# Minibinder Mutations Against a Fido Domain Protein

The target is a Fido domain-containing protein from Alkalihalophilus.

Target sequence: MQVKEYKPSSYNLDAYPILFELENHMRDTIFLNKKYYDPKDIPHVMTFSMLYLQLQKQYSKGNRAFSHLMLAFIEKSLPIRNKVCHMEEITEDEFDTLELCLKLVRIGIKNRDYKFNK

Starting binder: MKKSERYREKIIEQLEFFVDLIEELSDMLKKTDGNDDIREEIRELLQQAIKLFRRFVERVKEELE

Predicted complex (target, then binder):
């Protein structure tokens, strides 16, 4: 008798590297400019939602490293990330939302030019 | 009913999000003149956004009978 094999949905499996990269871009951006953060106020370990809230805080202080749309996309990704972390199956649309979010963040980082922020 | 009102509000919210996305990507294309690599990535992102939107439209059509 064989042991029953379980496989995650390909969308959930493929979502993990997207979330991993996205979280690291968010983390790098938070620490990009010391004008916008106080080391005493930042926990050593931050979850996805904490990273988002810190980015929103910096945005309200005038940090435009991420645009308003990029932050809105990251916000839309929060419940999808929670489903992935809770091993709940995500849909193709939810996966495509994560993929779009990461691609938008990548473009924002590449297009981050001092001249464009003016 | 309240269910149909919530469903309609969800559709409108999603439509507004797609409009905002297309406008932002268009603005980025205008600002990236001379950088072909970034422009190509933005075009690819637009194609993916349109694909996601089309699937949203198909779901709405199926739910409306």
């Amino acid at each position: 008798m064989q042991v029953k094999e379980y496989k995650p949905s390909s969308y959930n499996l493929d979502a993990y590297p997207i979330l991993f990269e996205l979280e690291n871009h968010m983390r790098d951006t938070i620490f990009l400019n010391k004008k916008y953060y106080d080391p005493k106020d930042i926990p050593h370990v931050m979850t996805f939602s904490m990273l988002y809230l810190q980015l929103q805080k910096q945005y309200s202080k005038g940090n435009r490293a991420f645009s308003h749309l990029m932050l809105a996309f990251i916000e839309k990704s929060l419940p999808i990330r929670n489903k992935v972390c809770h091993m709940e199956e995500i849909t193709e649309d939810e996966f495509d939302t994560l993929e779009l979010c990461l691609k938008l963040v990548r473009i924002g980082i590449k297009n981050r030019d001092y001249k464009f922020n003016k | 009913m309240k269910k149909s009102e919530r469903y309609r509000e969800k559709i409108i919210e999603q439509l507004e999000f797609f409009v905002d996305l297309i406008e932002e990507l268009s603005d980025m294309l205008k600002k990236t003149d001379g950088n072909d690599d970034i422009r190509e990535e933005i075009r690819e992102l637009l194609q993916q956004a349109i694909k996601l939107f089309r699937r949203f439209v198909e779901r709405v059509k199926e739910e409306l009978e």

All structures and binding changes here are computational predictions, and none has been checked by experiment.

## The first helix and the target's Phe73 patch

Round 1 mutates the binder's Phe17 to Ala and Glu24 to Ala, both in its first helix. Phe17 rests against the target's Phe73 and Lys76, while Glu24 touches Leu69 and hydrogen-bonds to Ser67. How does the design fare?

Prediction: It underperforms the starting design in silico, with no reliable binding pose. Alanine probably cannot reach these partners, though either mutation could be responsible.

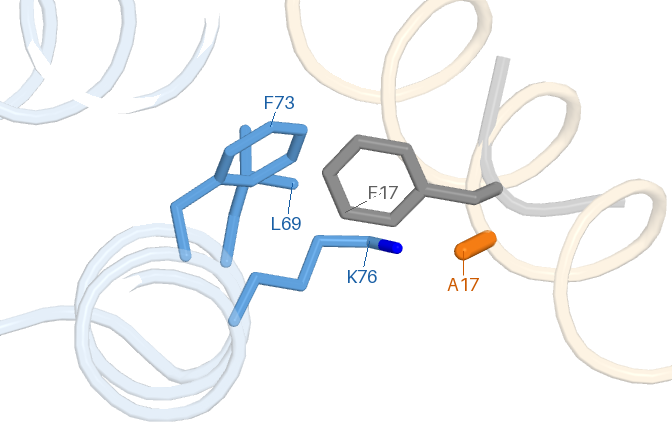
Phe17 to Ala near the target's Leu69, Phe73 and Lys76, with the old side chain gray, the new one orange and target residues blue. Throughout, dashed lines are the polar contacts of just the one model drawn; the discussion ignores those that don't recur across predictions.

Round 2 changes Leu25 to Glu in the first helix and Arg59 to His in the second. Leu25 grazes the target's Leu104, and Arg59 forms a salt bridge with Asp93. What follows?

Prediction: The pair is superior by the score and becomes the running best. Glu25 meets the target's Leu69, and His59 hydrogen-bonds to Asp93. The binder shifts: its Phe17 and Leu21 leave the target's Phe73, while its Phe18 settles against Ala72, Phe73 and Lys76. This new seating may explain the gain, but neither mutation can be credited alone.

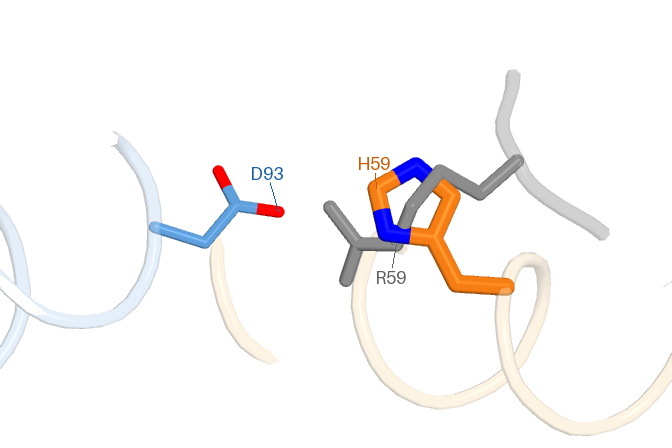
Arg59 to His beside the target's Asp93.

Round 3 takes Phe18, now against the target's Ala72, Phe73 and Lys76, to Tyr. What does an added hydroxyl do?

Prediction: The variant underperforms the running best by a wide margin, and its placement is uncertain. In this version of the binder, the polar group may be hard to accommodate.

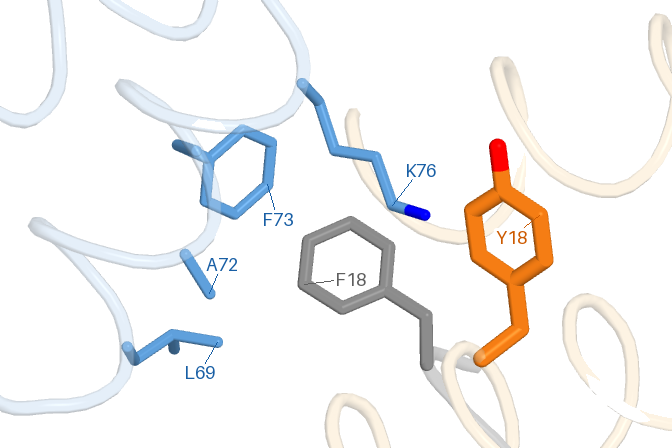
Phe18 to Tyr, overlaid on the earlier pose, with the target's Leu69, Ala72, Phe73 and Lys76.

## The connecting loop and the helix faces

Round 4 mutates Gly34 to Asp, in a binder loop with no lasting target contact at this position. Does it matter?

Prediction: The two designs score about level, and the running best stays. Asp34 also stays clear of the target, which likely explains the indifference, although the binder's Leu21 loses touch with the target's Leu69.

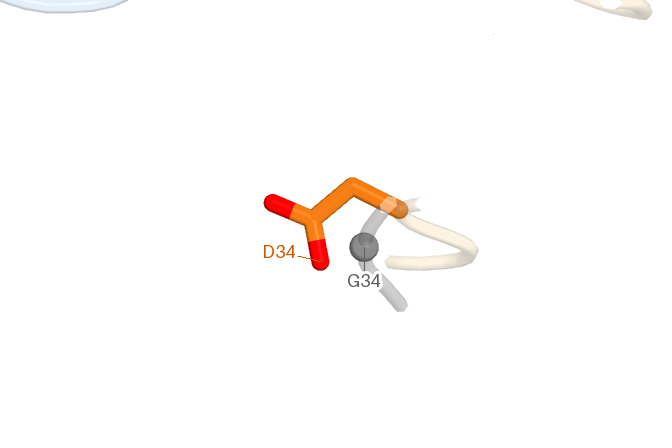
Gly34 to Asp, with no target residue close enough to draw.

Round 5 changes Glu41, which leans on the target's Ile107 from the second helix, to Arg. How is the charge reversal received?

Prediction: It is far inferior by the score, and no dependable pose emerges. The target's Lys110, which paired with Glu41 in the starting design, may repel the arginine.

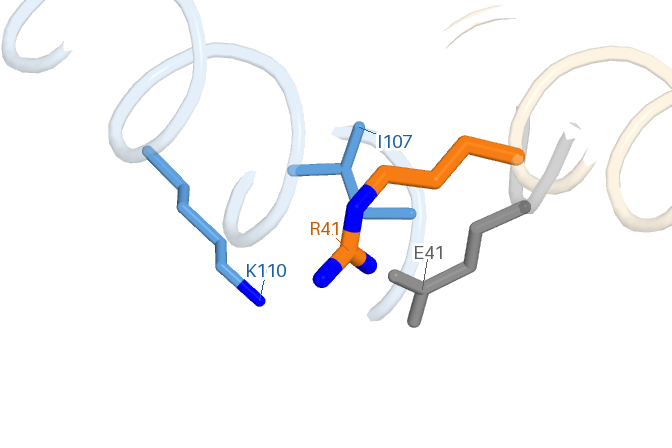
Glu41 to Arg, overlaid on the earlier pose, with the target's Ile107 and Lys110.

Round 6 combines Ile42 to Asn with Arg55 to Ile. In the second helix, Ile42 touches the target's Ile107 and Arg55 makes salt bridges with Asp93 and Asp96. What is the result?

Prediction: The design underperforms severely in silico and finds no trustworthy pose. A nonpolar contact turns polar and a charge partner disappears, and either could be costly.

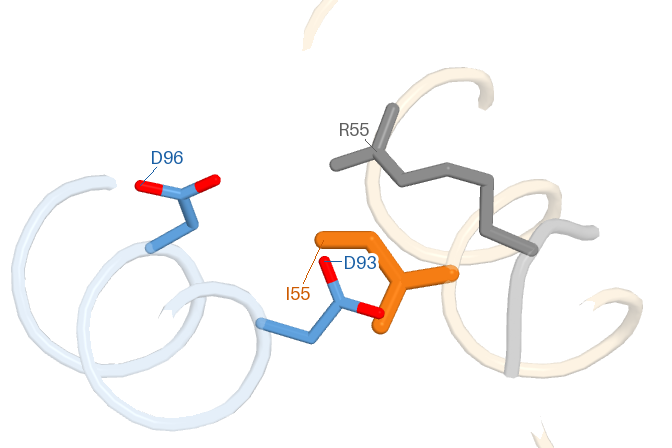
Arg55 to Ile, overlaid on the earlier pose, with the target's Asp93 and Asp96.

Round 7 mutates Ala49, a second-helix residue against the target's Phe73, to Met. What does a longer side chain bring?

Prediction: It proves much inferior to the running best, with no convincing docked arrangement. Alanine already reaches the target's ring, so methionine probably crowds it.

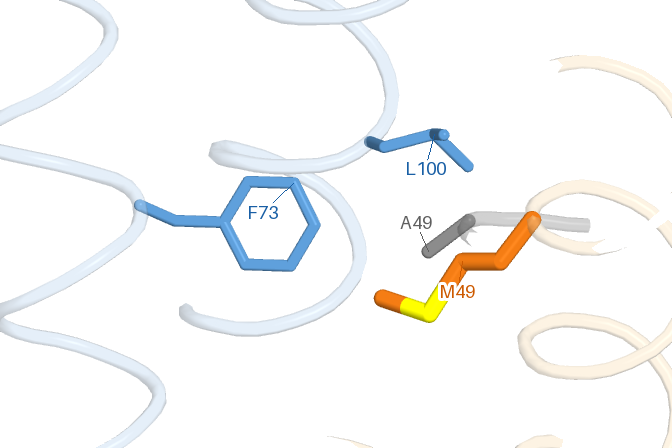
Ala49 to Met near the target's Phe73 and Leu100.

Round 8 changes Phe18 to Leu and Ile22 to Ser in the first helix. Both contact the target's Phe73, and Phe18 also meets Ala72 and Lys76. How does this pair compare?

Prediction: It underperforms heavily, and the binder cannot be placed with confidence. Together the mutations probably leave too little nonpolar surface over the target's Phe73.

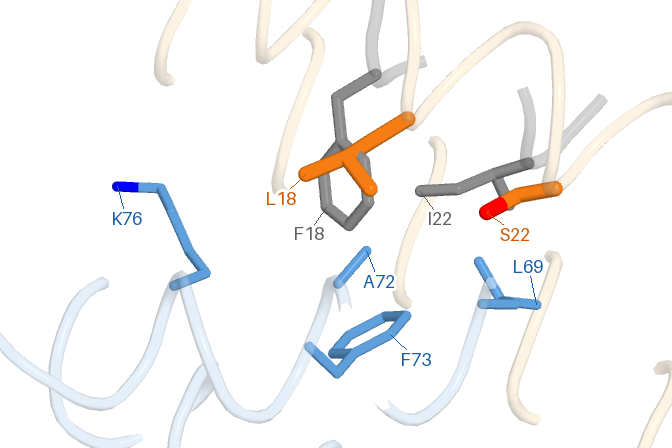
Phe18 to Leu and Ile22 to Ser, with the target's Leu69, Ala72, Phe73 and Lys76.

Round 9 takes Leu45 to Met, midway along the second helix, where leucine nestles against the target's Lys103, Leu104 and Ile107. Are the two interchangeable?

Prediction: Methionine is far inferior by the score and yields no reliable pose. Both are hydrophobic, so the site seems to prefer leucine's branched shape to a flexible chain.

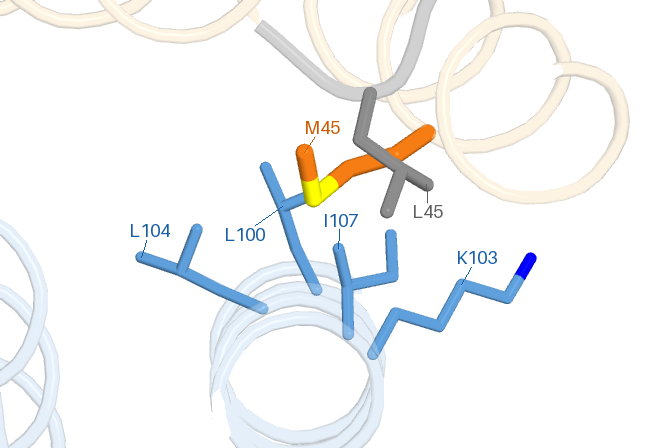
Leu45 to Met among the target's Leu100, Lys103, Leu104 and Ile107.

Round 10 mutates Ile38 to Lys near the start of the second helix, where isoleucine touches the target's Asn111 and Tyr114. What happens?

Prediction: The variant underperforms sharply, with its pose in doubt. As in round 5, a positive charge near the target's Lys110 may be unwelcome, and a branched nonpolar side chain is lost too.

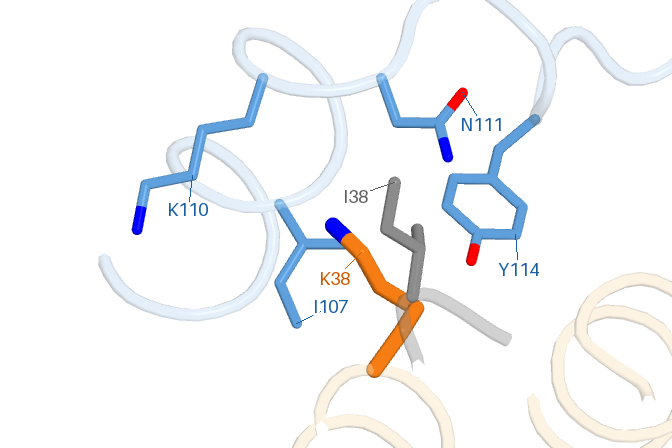
Ile38 to Lys near the target's Ile107, Lys110, Asn111 and Tyr114.

## The acidic patch and the central contacts

Round 11 changes Arg39 to Thr and Phe56 to Met in the second helix. Arg39 has no persistent target partner, while Phe56 lies against the target's Asp93 and Glu94. Where does this design land?

Prediction: It outperforms the running best in silico and replaces it. Thr39 stays off the target, Met56 touches only Asp93, and the binder's Ile38 gains contact with the target's Ile107. Methionine may suit the acidic surface better than a rigid ring, or removing arginine may help near the target's lysines. The round cannot separate these effects.

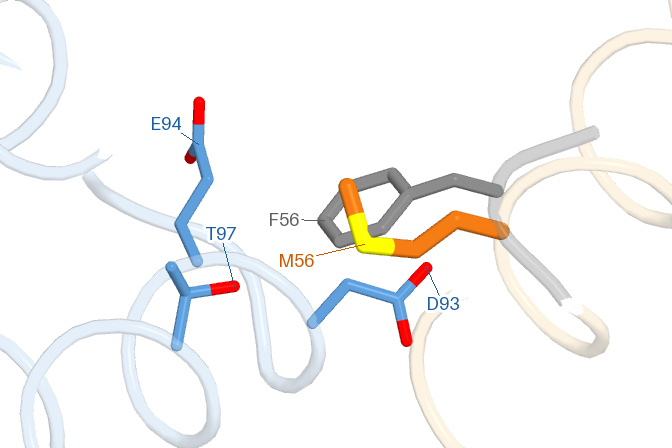
Phe56 to Met near the target's Asp93, Glu94 and Thr97.

Round 12 mutates Leu46, which touches the target's Leu104 from the second helix, to Ile. What does moving the branch point do?

Prediction: The change is greatly inferior by the score. Ile46 contacts the target's Leu69 instead, and the binder's Phe18 loses that same residue. Branching nearer the backbone may disturb the fit, though these small shifts do not fully explain so large a drop.

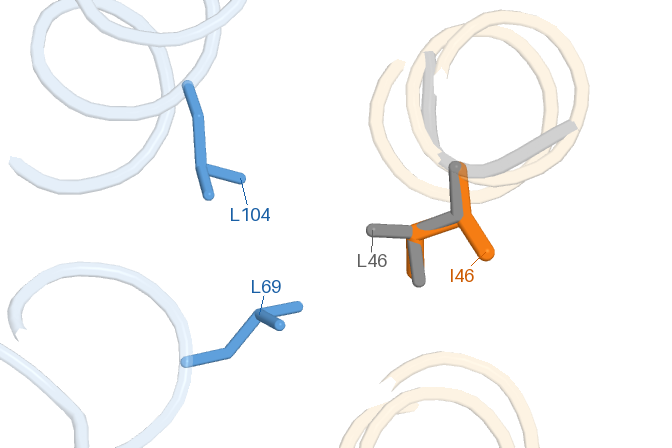
Leu46 to Ile with the target's Leu69 and Leu104.

Round 13 pairs Leu45 to Met with Phe53 to Met, also in the second helix. Leu45 still meets the target's Lys103, Leu104 and Ile107, and Phe53 meets Phe73. How do two methionines fare?

Prediction: They underperform by a large margin, leaving no credible pose. Met45 alone did the same in round 9, so little can be concluded about Met53.

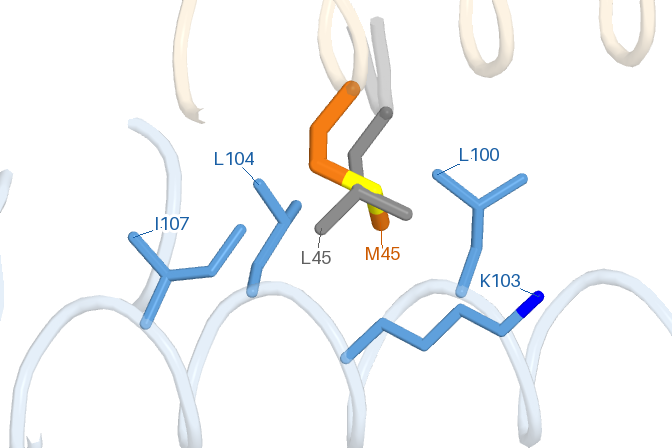
Leu45 to Met beside the target's Leu100, Lys103, Leu104 and Ile107.

Round 14 changes Leu15 to Pro and Arg55 to Gln. Leu15, in the first helix, only brushes the target's Lys76, while Arg55 pairs with Asp93 and Asp96. What is the effect?

Prediction: The design is much inferior by the score, and its docking is unresolved. Proline tends to break helices, and neutral glutamine cannot form salt bridges, so both are plausible causes.

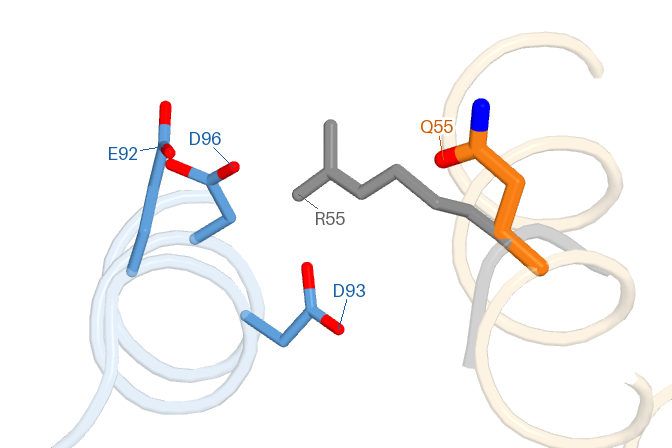
Arg55 to Gln near the target's Glu92, Asp93 and Asp96.

Round 15 mutates Phe53, whose ring meets the target's Phe73, to Val. How does a smaller hydrophobic residue compare?

Prediction: It underperforms the running best in silico. Val53 has no stable target contact, probably because it is too short. The binder's Phe18 also loses the target's Leu69, and its Leu52 loses Asp93.

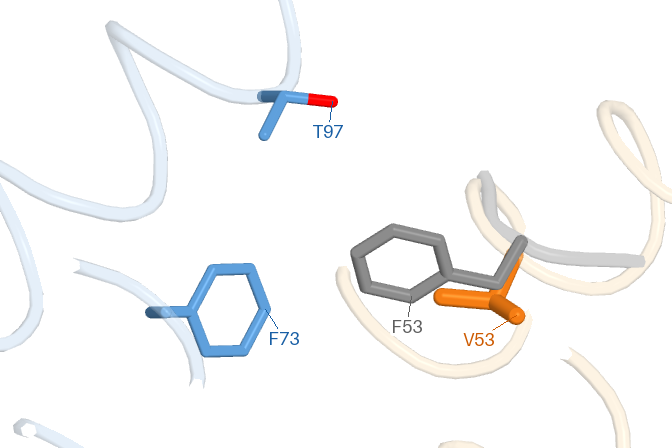
Phe53 to Val with the target's Phe73 and Thr97.

Round 16 takes Leu52 to Lys in the second helix, where leucine sits among the target's Asp93, Asp96, Thr97 and Leu100. What does a positive charge do here?

Prediction: Lysine is far inferior by the score, with no dependable pose. Despite the nearby acids, this position appears to need nonpolar packing, and partly burying a charge may cost more than ion pairing returns.

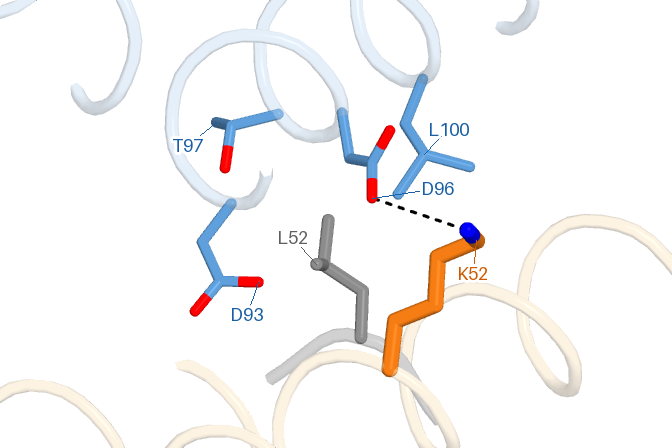
Leu52 to Lys among the target's Asp93, Asp96, Thr97 and Leu100.

## The sites by the target's Ile107 and Ala72

Round 17 mutates Ile42, now touching the target's Ile107 and Asn111, to Tyr. How does a large ring fare?

Prediction: It outperforms the running best and is carried forward. Tyr42 lies across the target's Leu104 and Ile107, and the binder's Glu41 regains its salt bridge with the target's Lys110. The broad ring likely covers this hydrophobic surface more fully.

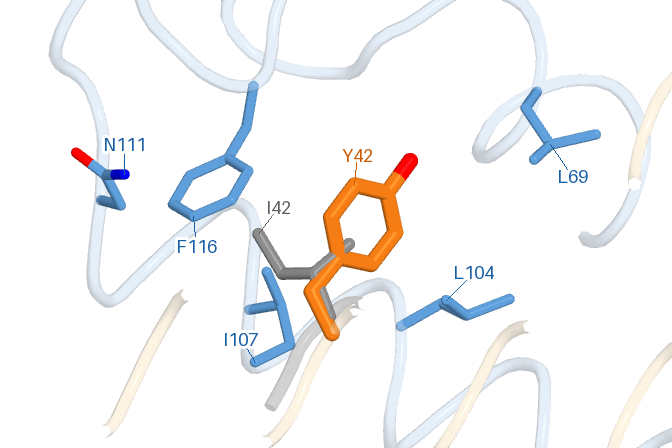
Ile42 to Tyr with the target's Leu69, Leu104, Ile107, Asn111 and Phe116.

Round 18 returns to Phe18 to Tyr, with phenylalanine now contacting the target's Leu69, Ala72, Phe73 and Lys76. What happens in this background?

Prediction: The variant performs about equally in silico, so the running best keeps Phe18. Tyr18 hydrogen-bonds to the backbone of the target's Ala72 and still touches Lys76, but leaves Leu69 and Phe73. The binder's Ile38 and Leu52 also lose the target's Ile107 and Asp93, respectively. The new bond may offset the lost packing. Set beside round 3, this suggests that the hydroxyl's cost depends on the rest of the binder.

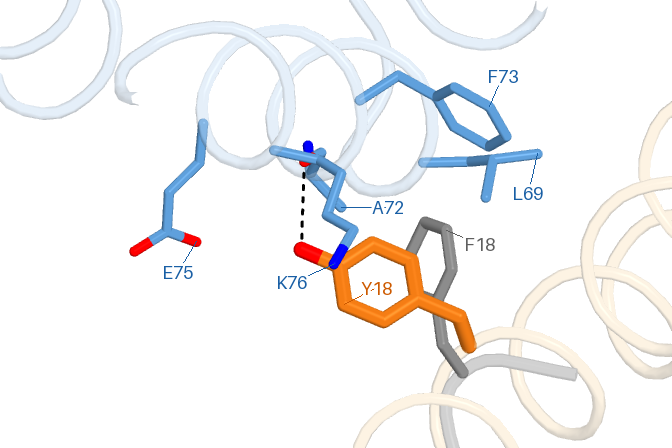
Phe18 to Tyr with the target's Leu69, Ala72, Phe73, Glu75 and Lys76.

## The whole interface

The overall best design comes from round 17 and carries Leu25 to Glu, Arg39 to Thr, Ile42 to Tyr, Phe56 to Met and Arg59 to His. It is far superior to the start by the score, and its interface is modelled with confidence.

Final binder: MKKSERYREKIIEQLEFFVDLIEEESDMLKKTDGNDDITEEYRELLQQAIKLFRRMVEHVKEELE

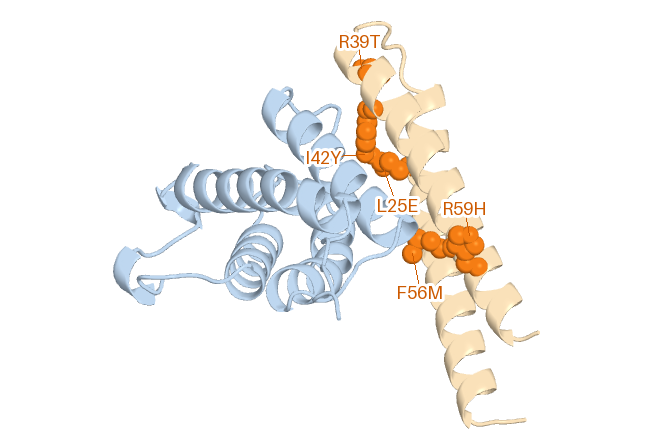
The final complex, with the target pale blue, the binder pale orange and side chains that differ from the start as orange spheres.

The predictions favor a closely fitted nonpolar center. Around the target's Phe73, the binder does best with aromatic rings at 18 and 53, a small residue at 49 and, on less direct evidence, isoleucine at 22. Along the target's Leu100, Leu104 and Ile107, they favor binder leucines at 45 and 52, tyrosine at 42 and isoleucine at 38, with leucine kept at 46.

Complementary polar groups flank this center. The binder's Glu41 faces the target's Lys110, while its Arg55 and His59 face the acidic patch around Asp93, although neither of those two was mutated alone.

The predictions disfavor positive charge at binder positions 38, 41 and 52, extra bulk at 49 and a short side chain at 53. Even conservative swaps, such as methionine at 45 or isoleucine at 46, are computed to be costly, so this target appears to want the right shape as well as hydrophobicity.